The target is a stress protein from Cytophagales.

Target sequence: MSNPRRRFMPRMGATLVAAAAVADVNGQTTKRGKLIHHVFFWLANPNAQEDRAQLLEGLRSLGKIKTLRDFRIGIPAATEARDVIDSSYSFSLFTVFDDIAGHDAYQVDPVHTHFVDTYKHLWKKVTVYDVNDIG

Starting minibinder: MTLVEELRASDDDHEMVLRLFRNGDAPEDRRYTLEMTLRDRDGETRRYAKRGPEDIIRAFFELLRRRSGGDLEQVEIIWHL

The two are predicted to dock like this:
């Protein structure tokens, strides 16, 4: 049986919740890199403004989930067209959590579950980048 | 590590296996593992795993179980979402 090391072992495997906080103690002392959960959504019908408005409404509803430390919704910026820029997505959802546990709690939160059930018919593609913030 | 529960599902394009494991020797915050194996129509296998405390991992298992009778591509997206 395989152990999901990539998901449940932080890249800083020597850095433990206990080691960062265990340095002693107060639960406040050591800053740790956050987990950035950055999600890009492509609408199935990107020119349907009602679909766009509904997905945006759904995305905004996620903002009340208590483990979020930062929460931003975006659209492709009107920067220069360059080969390295992917501006084909409809929405960017940028979220930050203290750690994997915070993201896991977000993922099973009833608000998140309701979002998925209500709005999943609106998208055709989703891409997720989970990022350890290393400063 | 002990297999607690297994769920198998399929649609026209994919076969999925969910396996829930408990490791009694692990600390409480890493005591449960949920593993998903997804095999597509080309025979390619993708494997994902999530480890955590019982309440979170069981909630995630139930979330995927409820959706296992539908489109398995959506189940894979939900795993990551």
């Amino acid at each position: 049986m395989s152990n999901p090391r990539r998901r449940f072992m932080p890249r800083m495997g020597a850095t433990l919740v206990a080691a960062a906080a265990v340095a002693d103690v107060n639960g406040q002392t050591t800053k740790r890199g956050k987990l950035i959960h950055h999600v890009f959504f492509w609408l199935a019908n990107p020119n349907a403004q009602e679909d766009r408005a509904q997905l945006l409404e759904g995305l905004r509803s996620l903002g009340k989930i208590k483990t979020l430390r930062d929460f931003r919704i975006g659209i492709p910026a009107a920067t220069e067209a360059r080969d390295v820029i992917d501006s084909s997505y409809s929405f960017s959802l940028f979220t930050v959590f203290d750690d994997i546990a915070g993201h896991d709690a977000y993922q099973v939160d009833p608000v998140h579950t309701h979002f998925v059930d209500t709005y999943k018919h609106l998208w055709k593609k989703v891409t997720v980048y989970d990022v350890n913030d290393i400063g | 590590m002990t297999l607690v529960e297994e769920l198998r599902a399929s649609d026209d394009d994919h076969e999925m296996v969910l396996r829930l494991f408990r490791n009694g020797d692990a600390p409480e915050d890493r005591r449960y593992t949920l593993e998903m194996t997804l095999r597509d129509r080309d025979g390619e296998t993708r494997r994902y795993a999530k480890r955590g405390p019982e309440d979170i991992i069981r909630a995630f298992f139930e979330l995927l179980r409820r959706r296992s009778g539908g489109d398995l591509e959506q189940v894979e997206i939900i795993w990551h979402l």

All structures and binding effects described here are computed predictions, not experimental measurements.

## Trial 1: F60W and R67K

The starting binder is the first template, the running best on which edits are made. Changing it with F60W and R67K weakens predicted binding. Both sites lie in its first helix. Trp60 keeps the phenylalanine's packing against target Gln107 and Val108 and adds a hydrogen bond to the backbone of target Asp104, while Lys67 preserves the salt bridge to target Asp117. However, the binder shifts, and its Ile77 and Leu81 lose contact with target Val126 and Phe41, respectively. Neither edit can be blamed alone, and neither is kept.

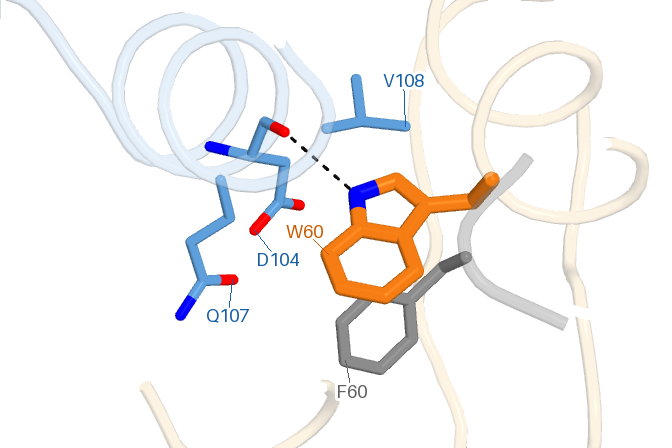
F60W beside target Asp104, Gln107 and Val108, with the old side chain gray, the new one orange and target residues blue. These views use one predicted model apiece and draw its polar contacts as dashes; the description keeps to bonds found in a majority of the models.

## Trial 2: W79F

W79F, in the binder's second helix, is predicted to diminish binding. Trp79 hydrogen-bonds through its backbone to target Gln107, which Phe79 only grazes. Binder Ile77 also leaves target Val126 as the pose moves. The larger ring may help position the backbone, and tryptophan stays.

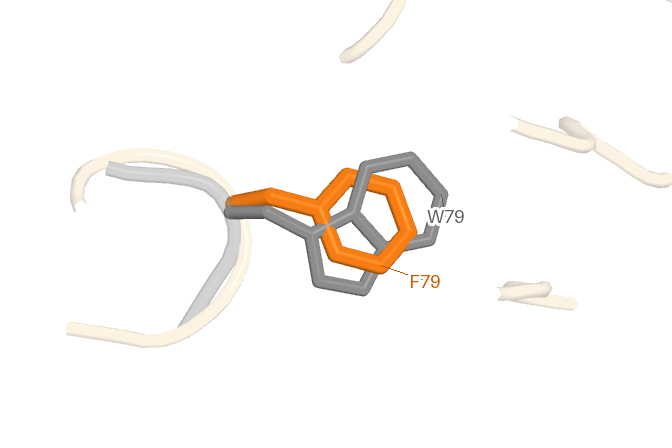
W79F, with the old binder laid onto the new pose and no target residue close enough to draw.

## Trial 3: A49G

Predicted binding is about the same with A49G, in the binder's fourth strand. Alanine hardly reaches target Pro4, and glycine has no steady contact, so the methyl group seems to contribute little. The template is unchanged.

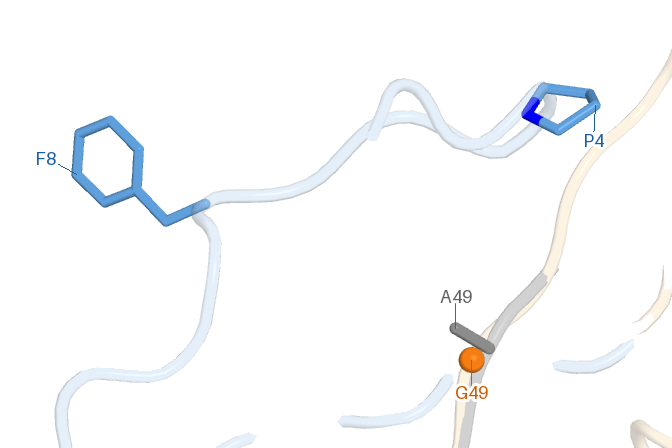
A49G near target Pro4 and Phe8.

## Trial 4: I78K and L81T

Together, I78K and L81T make predicted binding much weaker. In the template, Ile78 of the second helix rests against target Val116. The binder's last residue, Leu81, nestles against target Phe41, His112 and Trp123, with a backbone hydrogen bond to target His37. The variant cannot be placed reliably and is dropped. More polar side chains probably suit these hydrophobic contacts poorly, though the two effects cannot be separated.

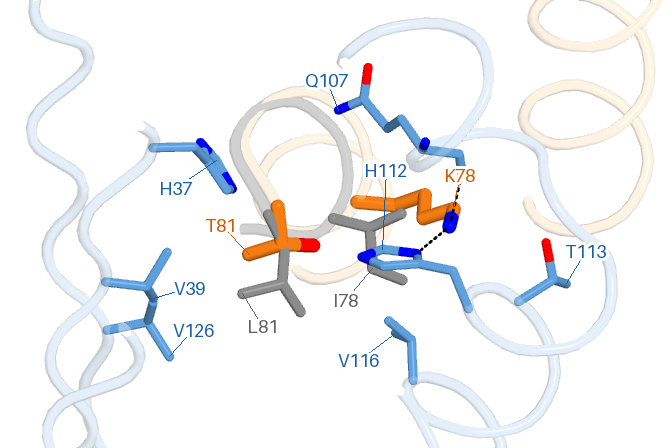
I78K and L81T, with target residues including His37, His112 and Val116.

## Trial 5: L81N

L81N alone sharply diminishes predicted binding. Asparagine is close to leucine in size but polar, and no dependable binding pose emerges. This suggests that the target's aromatic patch at Phe41 and Trp123 needs a nonpolar partner. Leucine remains.

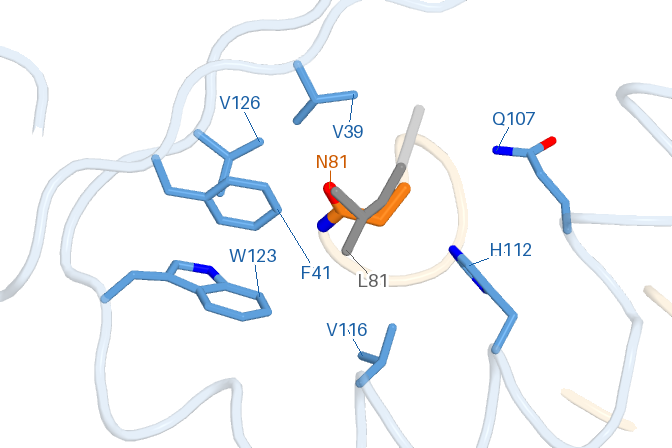
L81N among target residues including Phe41, His112 and Trp123.

## Trial 6: R51Q and F60L

Predicted binding is stronger with R51Q and F60L. Binder position 51, on the fourth strand, only brushes target Asp104 before and after. Leu60 makes lighter contact with target Gln107 and Val108 than phenylalanine does.

Elsewhere, binder Arg66 gains a salt bridge to target Asp117, and the backbones of binder Ile78 and Leu81 gain hydrogen bonds to target Gln107 and His103, respectively. Binder Lys50 loses its hydrogen bond to target Gln107. A smaller residue at 60 may let other parts settle closer, but neither edit is tested alone. Both enter the template.

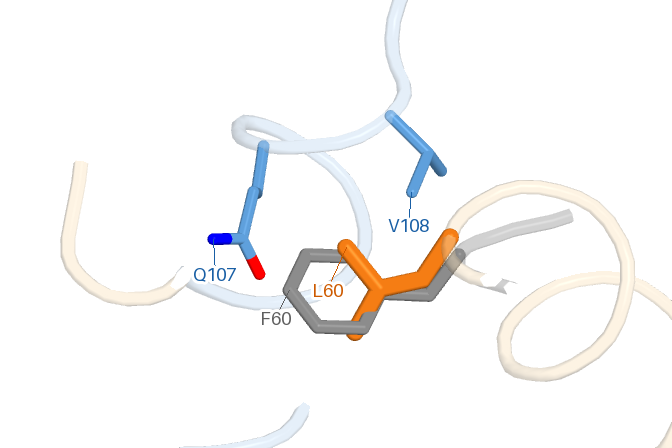
F60L beside target Gln107 and Val108.

## Trial 7: K50H

K50H, on the fourth strand, causes a large drop in predicted binding. Histidine still lies against target Asp104, but a hydrogen bond replaces lysine's salt bridge. The pose shifts, and binder Arg66 loses its salt bridge to target Asp117 too. Shorter and mostly neutral, histidine probably complements the aspartate less well, so lysine stays.

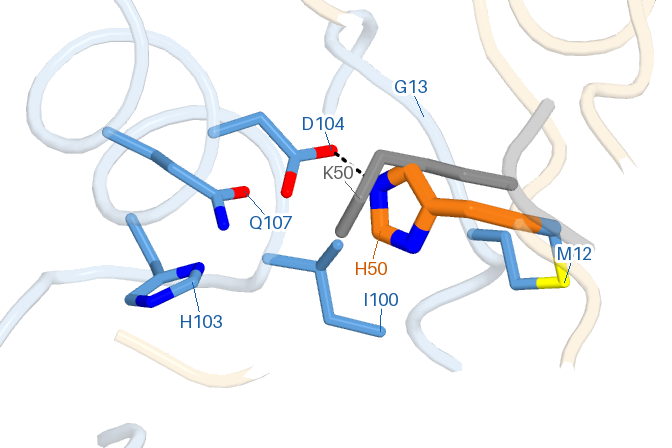
K50H with nearby target residues including His103, Asp104 and Gln107.

## Trial 8: H80N

With H80N in the second helix, predicted binding is far weaker. Both side chains merely skim the target, so their own contacts do not explain the result. The cost may be indirect: the binder moves, and its Arg66, Gln74 and Ile77 lose their respective contacts with target Asp117, Trp123 and Val126. The edit is discarded.

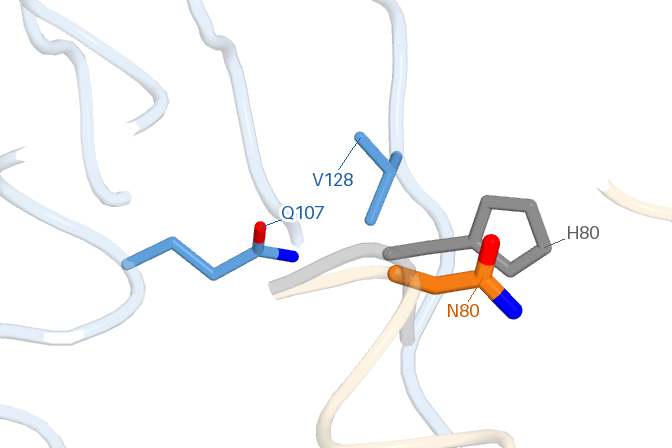
H80N near target Gln107 and Val128.

## Trial 9: I77V and L81Y

Pairing I77V with L81Y is predicted to diminish binding greatly. Valine shortens the second-helix side chain that meets target Val126, while tyrosine puts a bulky ring where leucine fits against target Phe41 and Trp123. Crowding is plausible, but with two edits and no trustworthy pose, the cause is uncertain. The template stands.

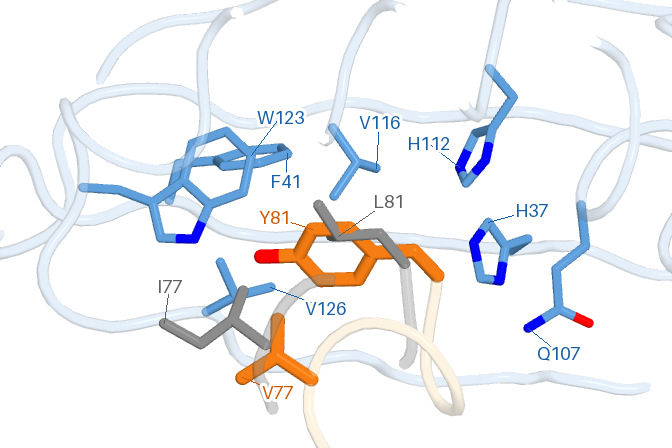
I77V and L81Y, with target residues including Phe41, Trp123 and Val126.

## Trial 10: L81S

L81S leaves predicted binding much weaker, and the binder's placement becomes uncertain. Serine could in principle keep the backbone hydrogen bonds to target His37 and His103, but it lacks leucine's nonpolar bulk. As with asparagine, lost hydrophobic packing is the likely cause, and leucine is retained.

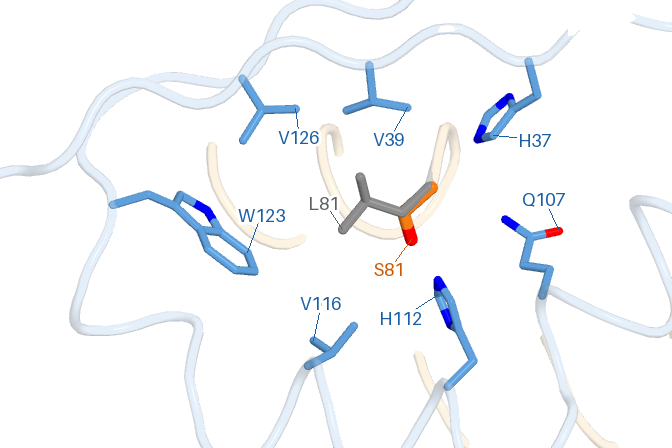
L81S among target residues including His37, His112 and Trp123.

## Trial 11: L63F

L63F, in the first helix, is predicted to boost binding. Leucine contacts target Thr113, whereas phenylalanine spans both Thr113 and Val116, a turn apart on a target helix. In the adjusted pose, binder Leu60 also settles against target Val108. The broader nonpolar coverage appears to outweigh two losses: binder Arg66's salt bridge and binder Leu81's contact with target Phe41. Phe63 joins the template.

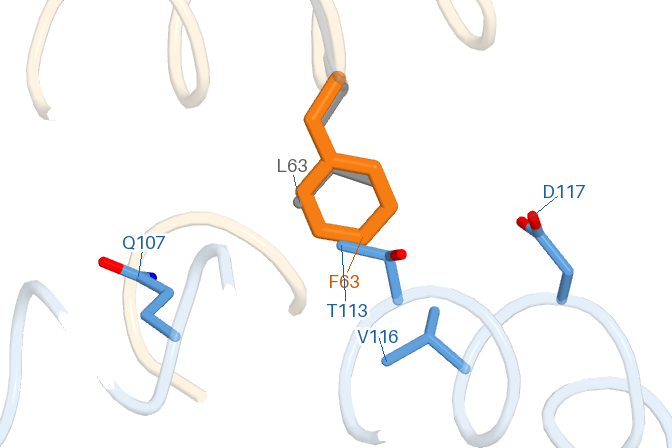
L63F beside target Gln107, Thr113, Val116 and Asp117.

## Trial 12: I56Y and I78N

Predicted binding falls steeply with I56Y and I78N. In the first helix, Tyr56 gains hydrogen bonds to target Asp104 and Gln107 but gives up isoleucine's contact with target Ala105. Binder Asn78 keeps its backbone hydrogen bond yet no longer packs against target Val116. The binder also loses Lys50's salt bridge and Leu60's packing. The new polar bonds apparently cannot compensate, and both edits are dropped.

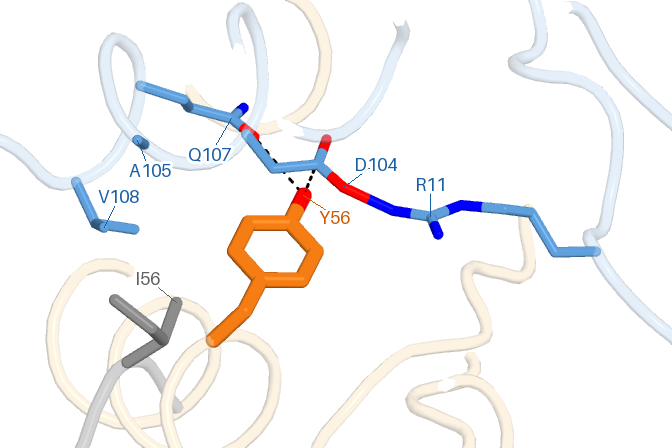
I56Y with target residues including Asp104, Ala105, Gln107 and Val108.

## Trial 13: R67Q and L81R

The combination of R67Q and L81R gives far weaker predicted binding, with no reliable pose. Glutamine removes the charge that pairs with target Asp117, and arginine brings a charge to where leucine meets target Trp123. Earlier results make L81R a suspect, though this trial does not isolate it. Neither is carried forward.

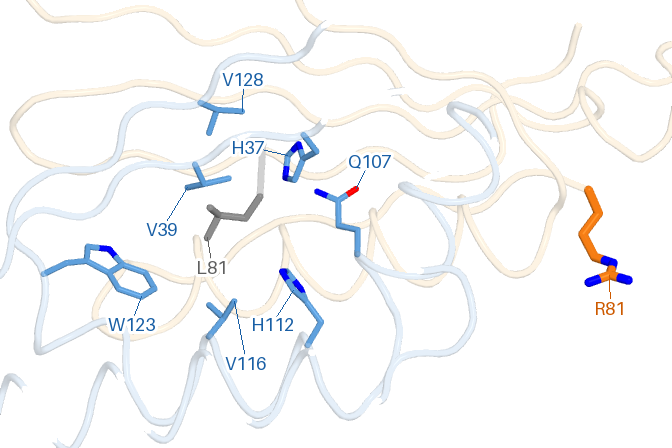
L81R laid onto the template's pose, near target residues including His37, His112 and Trp123.

## Trial 14: T45V

T45V makes essentially no difference to predicted binding. Neither threonine nor the similarly shaped valine holds a lasting target contact from this fourth-strand position. The template keeps threonine.

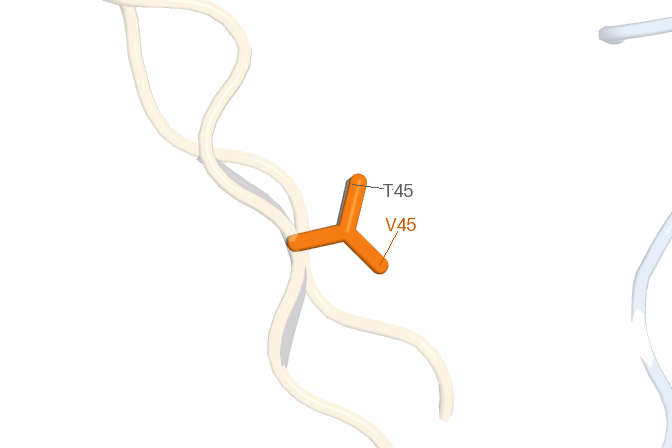
T45V, with the old binder laid onto the new pose and no target residue near enough to show.

## Trial 15: R67H

R67H strengthens predicted binding. Arginine's salt bridge to target Asp117 becomes a hydrogen bond, and the histidine lies against both Asp117 and Lys120 of the target. As the pose shifts, binder Arg66 regains its salt bridge to that aspartate, and binder Leu81 returns to target Phe41. A compact, mostly neutral ring may sit comfortably beside the lysine while its neighbor supplies the charge. His67 goes into the template.

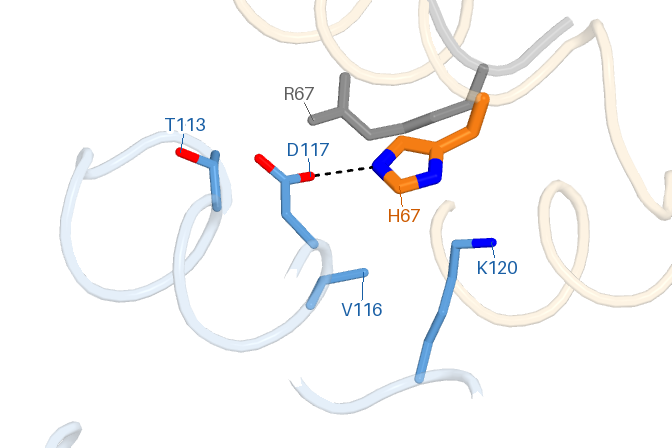
R67H beside target Thr113, Val116, Asp117 and Lys120.

## Trial 16: I56H

Predicted binding is weaker after I56H. Histidine adds a hydrogen bond to the backbone of target Asp104 but loses contact with target Ala105, and binder Lys50 stops packing against that aspartate. Branched, nonpolar isoleucine seems to fit this surface better, and it stays.

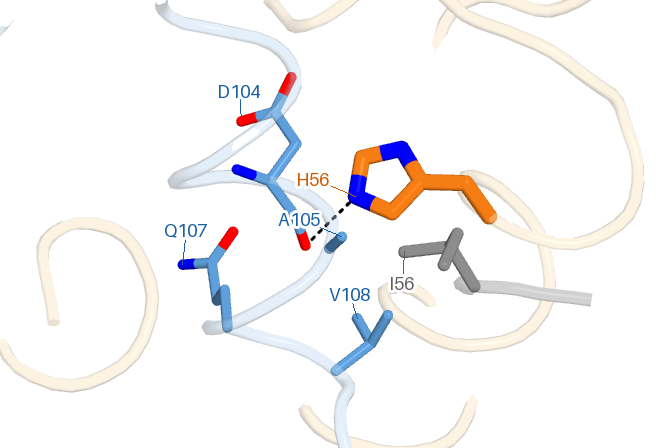
I56H beside target Asp104, Ala105, Gln107 and Val108.

## The final design

The best design comes from trial 15 and carries R51Q, F60L, L63F and R67H. Its predicted binding is much stronger than the starting binder's, and its interface is modelled with confidence.

Final sequence: MTLVEELRASDDDHEMVLRLFRNGDAPEDRRYTLEMTLRDRDGETRRYAKQGPEDIIRALFEFLRRHSGGDLEQVEIIWHL

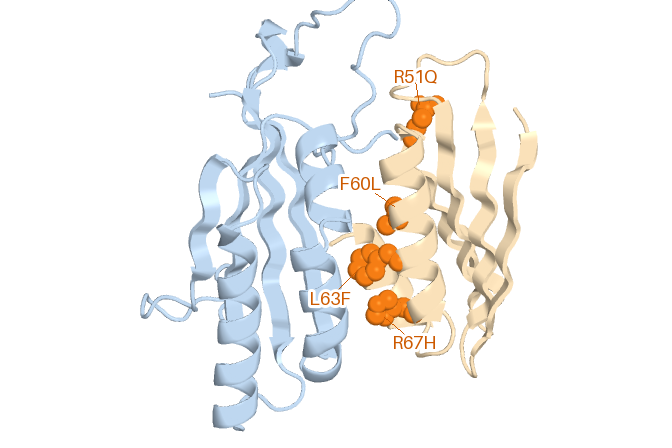
The final complex, with the target pale blue, the binder pale orange and side chains that differ from the start as orange spheres.

## What this target wants

The predictions favor a nonpolar binder helix face flanked by polar anchors. Binder Ile56, Ala59 and Leu60 gather around target Val108, and the ring of binder Phe63 covers target Thr113 and Val116. At one end, positively charged binder Lys50 pairs with target Asp104. At the other, binder Arg66 and His67 share target Asp117.

Near the binder's C terminus, the models favor aliphatic side chains: Ile77 and Ile78 against target Val126 and Val116, and especially Leu81 against target Phe41 and Trp123. This segment's backbone also hydrogen-bonds to target His37, His103 and Gln107. Binder Trp79 and His80 appear worth preserving despite their sparse side-chain contacts.

The predictions argue against polar replacements for binder Leu81, removing the charge at binder position 50, and trading binder Ile56's packing for extra hydrogen bonds.